# Shaping a nanobody for octopus profilin

The target is profilin from octopus.

Target sequence: MNSLAFAPASHYHQNSSWKKWLEHLLKNFKNLELREAGLVLHSGLTLSRSKGFKITNKELQHIGNCFCDPTIELISLNGITYCIKVFTPTQLVAFNGARYVVISKTQSMFIILLCSSPKKSRALSDWLKIAASKIIDPQP

Starting nanobody, numbered sequentially rather than by an antibody scheme: EVQLQASGGGLVQAGGSLRLSCAASRSTRNLFIWGWYRQAPGKQRELVASIFDGGFAAYPDSVKGRFAISRDNAENTVYLQMNSLKPEDTAVYYCNTLSGSATEFWGQGTQVTVSS

The predicted pose of the binder on its target:
């Protein structure tokens, strides 16, 4: 079992482990209507994603901008534009009607959850905060 | 409800090794992430190892190369192998797991003391 802090190639060749984790998340959080998910490095490399998770490079760059500039009020993901309602240096939550997105930022990656059922957004965002805190990224 | 039982602590000389165990009670809950934390007197609790469902593990620089977390699927147990122990590793060690229902479970601590 390789640590995330080892060599860069061995660090990321464990994509099957991230894929299994995302599959379990999607199955377990079906009751919170988690629809799509992606694990994307800040560099733009996708470690794992669900089938319908299709954010563009421009969308990914904008996620980075949102975490750097709290005056940004809109974020587009999978071609849908959301209004950012909750923002911290490590997490944002954004809404469009019956849809919402939760993005947690770790030191090396974004964890991106695309969801419906906005009434349940707090339960999922709280869960993701805890999960993200257990990802120990290597220091650049 | 998941109950975690941590064990395997003790007194060891610097340079020695210990293996901690954390056994989970039987549960219908999906347990997504396991962690080992430690807390020394007067210090904040810190994460020293995590293992995700899917089997990869992560460590902070302070223990990397010396500590190894592993999971025994058949025994519903996680382990922390601690090698090349230093006096600064002296702490109460806690295991923890995050369920899929947004519930986090904690074990009772086990004391690790490393003498110089």
């Amino acid at each position: 079992m390789n640590s995330l802090a080892f060599a860069p190639a061995s660090h990321y060749h464990q994509n099957s482990s991230w894929k299994k984790w995302l599959e379990h998340l999607l199955k377990n959080f079906k009751n919170l209507e988690l629809r799509e998910a992606g694990l994307v490095l800040h560099s733009g490399l996708t470690l794992s994603r669900s089938k319908g998770f299709k954010i563009t490079n421009k969308e990914l760059q904008h996620i980075g901008n949102c975490f750097c500039d709290p005056t940004i009020e809109l974020i587009s993901l999978n071609g849908i534009t959301y209004c950012i309602k909750v923002f911290t240096p490590t997490q944002l939550v954004a809404f469009n009607g019956a849809r919402y997105v939760v993005i947690s930022k770790t030191q090396s990656m974004f964890i991106i959850l695309l969801c419906s059922s906005p009434k349940k957004s707090r339960a999922l965002s709280d869960w993701l905060k805890i999960a993200a805190s257990k990802i120990i990224d290597p220091q650049p | 409800e998941v109950q975690l039982q941590a064990s395997g602590g003790g007194l060891v000389q610097a340079g020695g090794s210990l293996r901690l165990s954390c056994a989970a009670s039987r549960s219908t809950r999906n347990l997504f992430i396991w962690g080992w934390y430690r807390q020394a007197p007067g210090k904040q609790r810190e994460l020293v190892a995590s293992i995700f469902d899917g089997g990869f593990a992560a460590y902070p620089d302070s223990v990397k190369g010396r500590f190894a977390i592993s999971r025994d699927n058949a025994e519903n147990t996680v382990y922390l192998q601690m090698n090349s122990l230093k006096p600064e590793d002296t702490a109460v060690y806690y295991c923890n797991t995050l369920s899929g229902s947004a519930t986090e479970f904690w074990g009772q601590g086990t004391q690790v003391t490393v003498s110089s």

All structures and effects on binding described here are computed, and none has been measured.

## Where CDR1 and CDR2 meet the target

Does I33T, in CDR1, impair binding of the starting design, our first reference?

Result: Yes, predicted binding is impaired. Binder I33 rests against A131 and K134 on a target helix. Threonine keeps the contact with K134 but not with A131. It branches like isoleucine, yet is shorter and more polar, so it may fill this space less well.

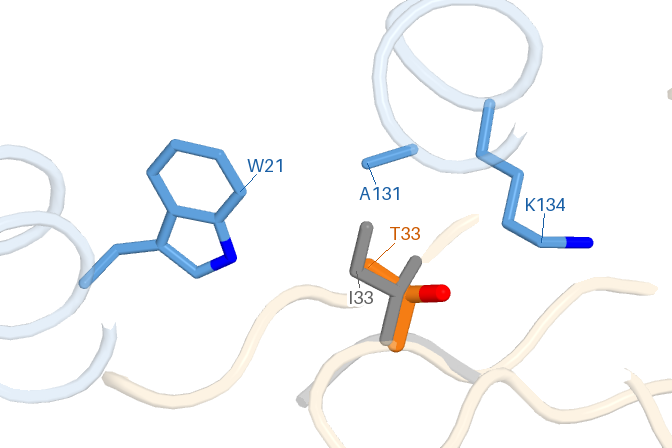
I33T beside target W21, A131 and K134, with the old side chain in gray, the new one in orange and target residues in blue. These views use one predicted model apiece and draw its polar contacts as dashes; the text follows the consensus of the predictions, so the two can differ.

What would you expect D53Q/F56V in CDR2, together with L98Q in CDR3, to do to the strength of binding?

Result: Probably weaken it a great deal. Binder Q53 still hydrogen bonds to target H24, and V56 still touches target S17 and W18, though without an aromatic ring. Binder Q98 gains a hydrogen bond to the backbone of target W127 and stays against W127 and I130, but loses A131. Binder Y37 also loses its hydrogen bond to target K134. A polar amide may suit leucine's nonpolar surroundings poorly, but no single edit can be blamed.

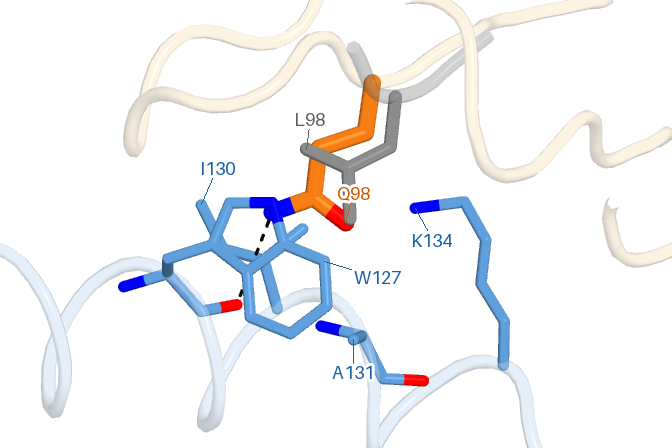
L98Q with target W127, I130, A131 and K134.

Could G54S/Y59F/N96T, spread over CDR2 and CDR3, cost the binder some of its grip?

Result: Yes, the modelled grip loosens. Binder G54 hydrogen bonds to target S17 through its own backbone. Serine bonds to the backbone of S17 instead and presses against S17, K20 and W21. Binder residue 59 only grazes target I136 either way, while T96 gives up the hydrogen bond from N96 to target K134. That loss may matter, but the pose also shifts and the edits cannot be separated.

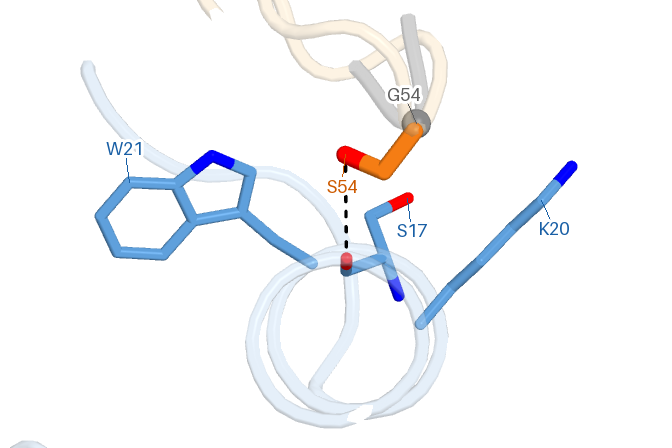
G54S with target S17, K20 and W21.

Does I33A impair binding to the target?

Result: Yes, predicted binding is severely impaired. Where isoleucine meets target A131 and K134, alanine offers only a methyl group. No reliable pose emerges, so its contacts are unknown. With the threonine result, this suggests that position 33 needs enough side chain to fill its space.

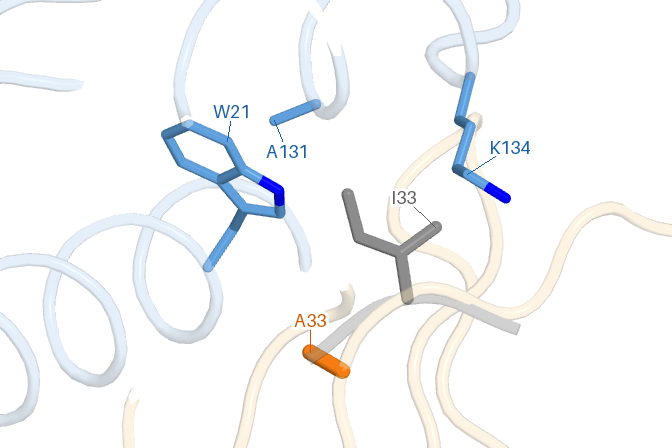
I33A with target W21, A131 and K134.

## The contacts around target I136 and N28

What would you expect from A58Q/G100Y, in CDR2 and CDR3 respectively?

Result: Probably stronger binding, and this candidate becomes the reference. Binder Q58 keeps alanine's contact with I136, in a target loop, and adds a hydrogen bond to its backbone. Binder G100 hardly reaches the target, whereas tyrosine lays its ring against target H24, N28 and F29. The pose shifts, with binder F32 leaving target H24 and N28 for W21, and binder F52 leaving target I135. Either edit could plausibly help, but this candidate cannot divide the credit.

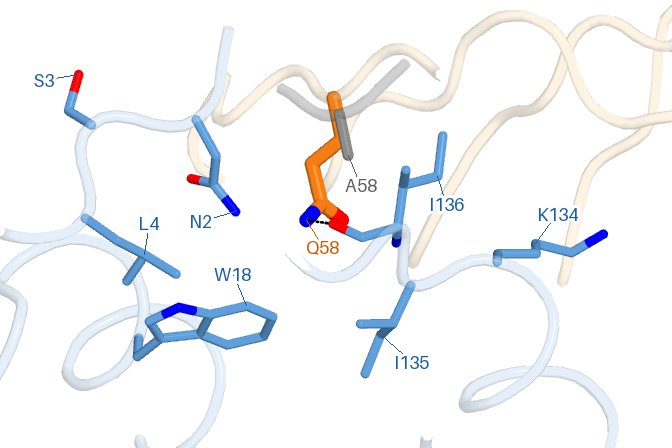
A58Q near target W18, K134, I135 and I136.

Could Q58N cost the binder some of its grip?

Result: Yes, the computed grip loosens. Asparagine carries the same amide on a chain one carbon shorter. It still touches target I136 but no longer hydrogen bonds to its backbone, and binder Y100 slips off target H24. Glutamine's extra reach appears to be what puts the amide within bonding distance.

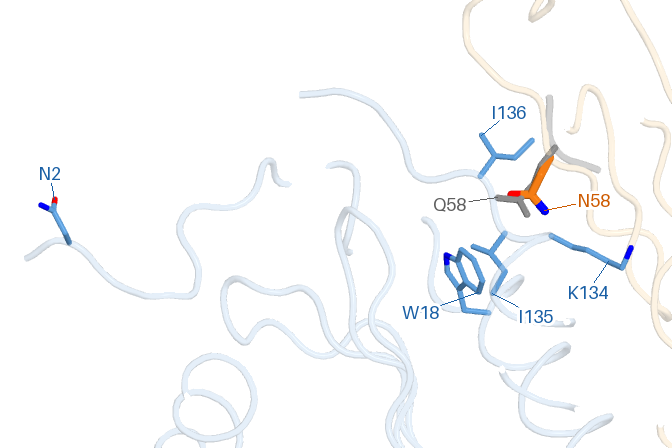
Q58N near target W18, K134, I135 and I136.

## CDR3 along the helix bearing target W127

Does L98W/S99G impair binding?

Result: Yes, the prediction is much weaker binding. Binder L98 fits against target W127, I130 and A131, while tryptophan keeps only I130 and turns to K134. Binder G99 preserves the hydrogen bond to target W127, which comes from the binder's backbone. Fresh contacts, including a hydrogen bond from binder Y100 to target N28, do not compensate. The indole may be too bulky here, though glycine could also loosen the loop.

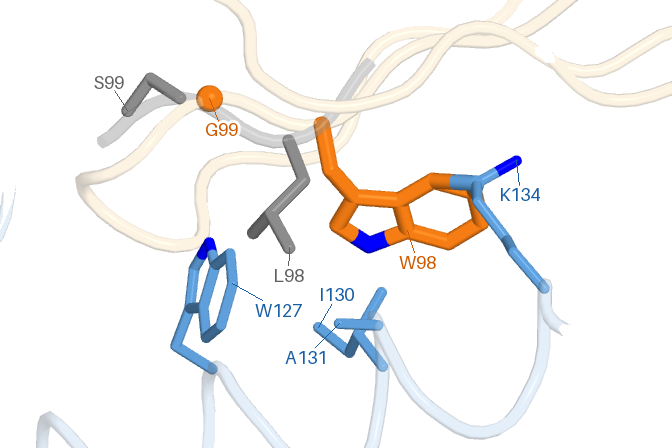
L98W/S99G with target W127, I130, A131 and K134.

What would you expect E104Y, in CDR3, to do to the strength of binding, if anything?

Result: Probably next to nothing, and the reference keeps E104. The glutamate touches target I130 and forms a salt bridge with target K134, whereas tyrosine makes no lasting contact. The contacts do not explain why this costs so little. Perhaps the salt bridge barely repays the cost of pulling its charges away from water.

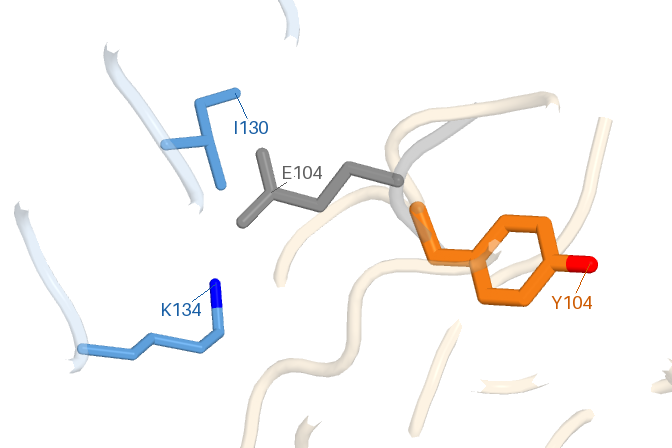
E104Y with target I130 and K134.

Could Q58K/S99T cost the binder some of its grip?

Result: Yes, the predicted grip loosens. Binder K58 still touches target I136, but trades the bond to its backbone for a hydrogen bond to target S17 and contact with W18. Meanwhile binder F56 loses target W18, and binder S50 loses its bond to the backbone of target K134. Binder T99 keeps its backbone bond to target W127. Lysine may be disturbing the arrangement of CDR2, although threonine could share the blame.

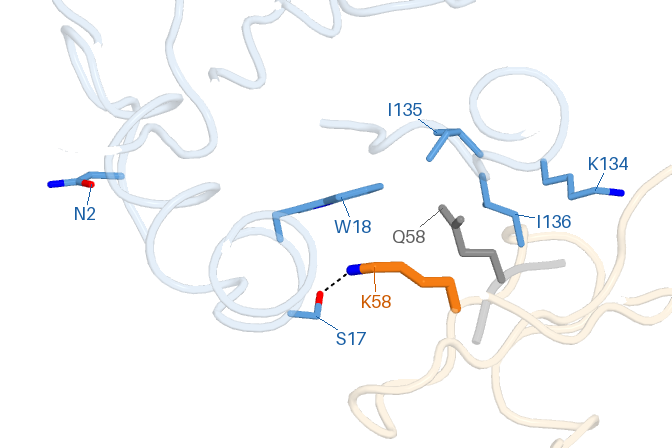
Q58K near target S17, W18, K134 and I136.

Does L98V impair binding?

Result: Yes, modelled binding is impaired. Valine is nonpolar like leucine but shorter, and it reaches target I130 while missing W127 and A131. Glutamine and tryptophan at this position also lose A131. This lone edit supports the inference that leucine's length and shape matter, beyond its being hydrophobic.

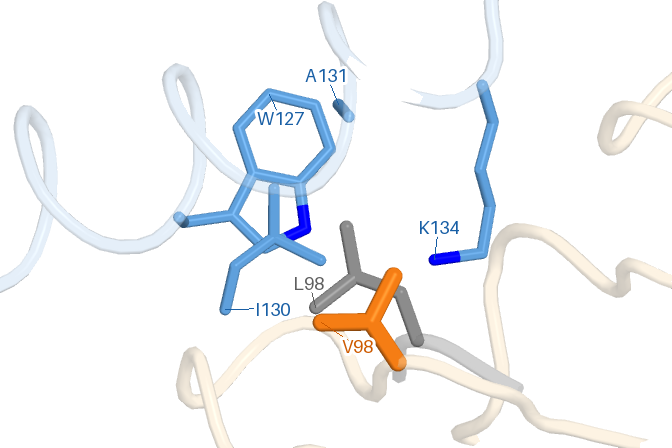
L98V with target W127, I130, A131 and K134.

## The binder's aromatic residues and their neighbors

What would you expect F52N/A57T/Q58N, all in CDR2, to do to binding?

Result: Probably weaken it sharply, and no dependable pose is found. In the reference, binder F52 lies against target W21, A57 has no steady contact, and Q58 bonds to the backbone of target I136. Q58N is already unfavorable alone. Replacing the ring at 52 with a small amide may deepen the loss, but A57T cannot be cleared.

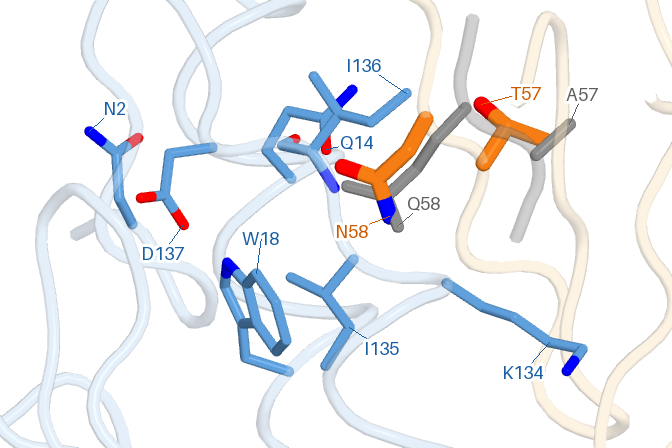
Q58N/A57T near target W18, K134, I135 and I136.

Could I33N cost the binder some of its grip?

Result: No, the predicted grip tightens, and this candidate becomes the reference. By this stage binder I33 touches only target K134, and asparagine does the same. The gains lie nearby, as binder F32 reaches target A131 and binder F52 reaches target K134 and I135, although binder Y100 leaves target H24. Asparagine's shape may let the neighboring rings settle closer. Threonine and alanine were tried in the starting design, so their poorer showing could reflect that setting as well as their size.

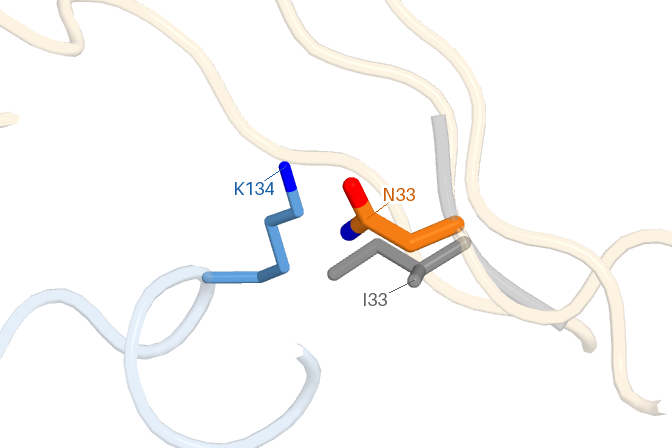
I33N beside target K134.

Does F52Q/Y100V/A102G, spanning CDR2 and CDR3, impair binding?

Result: Yes, predicted binding is heavily impaired, and the candidate has no trustworthy pose. In the reference, binder F52 meets target W21, K134 and I135, binder Y100 covers target L25, N28, F29 and W127, and binder A102 just brushes W127. Removing both rings probably strips away much nonpolar contact, though the share of each edit is unknown.

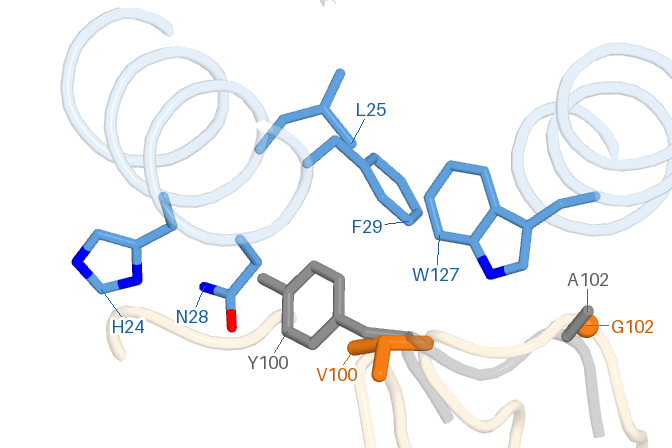
Y100V/A102G, laid onto the earlier design's pose, with target H24, L25, N28, F29 and W127.

What would you expect the reversal Y100G to do to the strength of binding?

Result: Probably weaken it. Glycine loses target L25 and only skims N28, F29 and W127. Binder F32 also moves off target A131 and back to H24. This isolates a contribution from tyrosine, whose broad ring seems well suited to this largely hydrophobic patch.

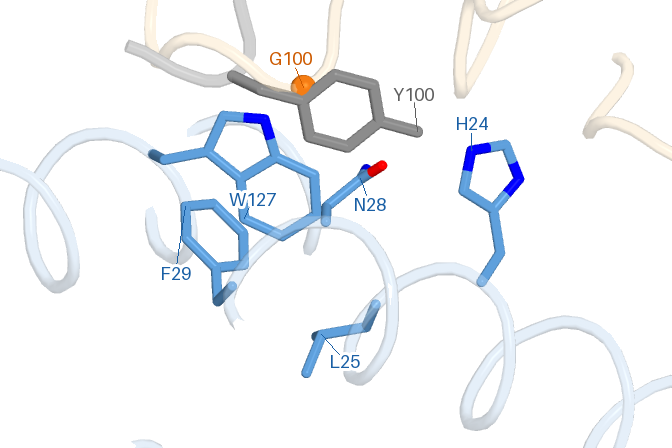
Y100G with target H24, L25, N28, F29 and W127.

Could T28I/R29L in CDR1, with S101G in CDR3, cost the binder some of its grip?

Result: No, the computed grip tightens, and this candidate becomes the reference. Binder positions 28 and 29 make no steady target contact before or after. Binder G101 lightly touches target F29 and W127, which serine does not, and binder Y100 regains target H24. Glycine may let CDR3 sit closer, but these small changes do not reveal which edit is responsible.

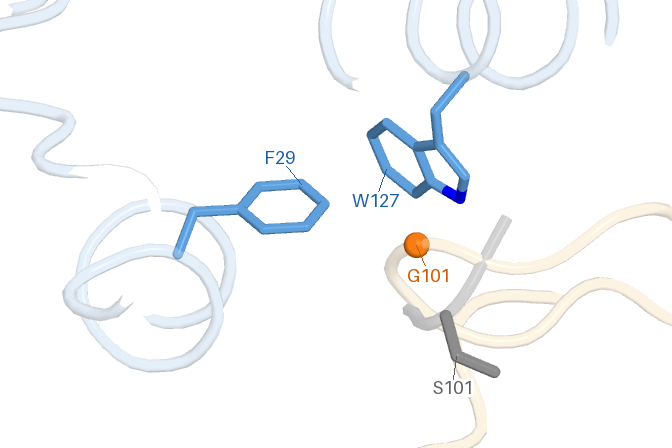
S101G with target F29 and W127.

Does F52L/Y59A, in CDR2, impair binding?

Result: Yes, modelled binding is greatly impaired. Binder L52 keeps target I135 but loses W21 and K134, while binder residue 59 only grazes target I136 either way. Leucine probably cannot span the space that the flat ring fills. Every candidate lacking F52 fares much worse, though each carries other edits, and Y59A could affect the binder's own fold.

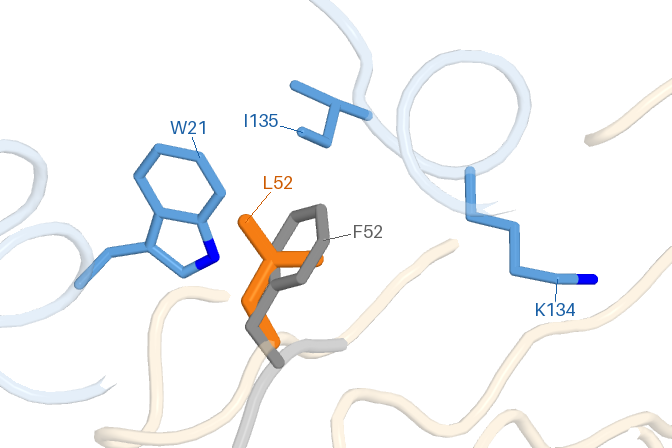
F52L with target W21, K134 and I135.

## The interface as a whole

The best design carries T28I/R29L/I33N/A58Q/G100Y/S101G. It has a confidently modelled interface and is predicted to bind far better than the start.

Final sequence: EVQLQASGGGLVQAGGSLRLSCAASRSILNLFNWGWYRQAPGKQRELVASIFDGGFAQYPDSVKGRFAISRDNAENTVYLQMNSLKPEDTAVYYCNTLSYGATEFWGQGTQVTVSS

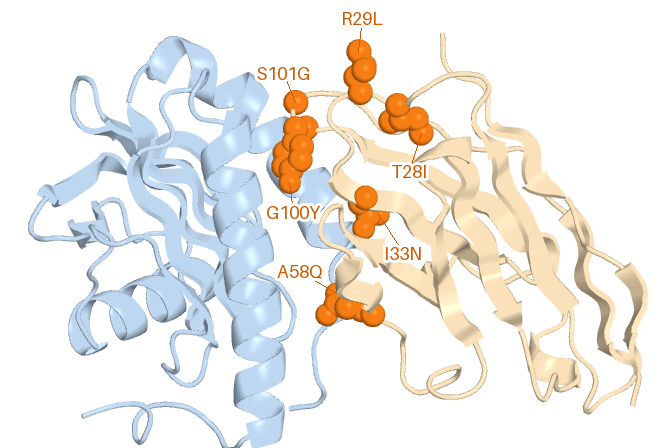
The final complex, with the target in pale blue, the binder in pale orange and side chains that differ from the start as orange spheres.

The predictions favor a binder that covers the target's helices with well-fitted nonpolar side chains. Single edits support leucine at binder position 98, against target W127, I130 and A131, and tyrosine at 100, across target H24, L25, N28, F29 and W127. Combined edits point to phenylalanine at 52, bridging target W21, K134 and I135. Binder F32 and F56 add further aromatic contact.

Among polar side chains, the predictions favor glutamine at binder position 58, long enough to bond to the backbone of target I136, and asparagine at 33 once Q58 and Y100 are present. Binder Y37, S50 and N96 hydrogen bond to target K134, and candidates losing any of these bonds fare worse, though none tests a bond alone. The salt bridge from binder E104 appears dispensable. Binder I28, L29 and G101 are favored only as a group.

The changes to avoid, by these predictions, are alanine or threonine at binder position 33, a shorter amide at 58, and giving up either the leucine at 98 or the rings at 52 and 100.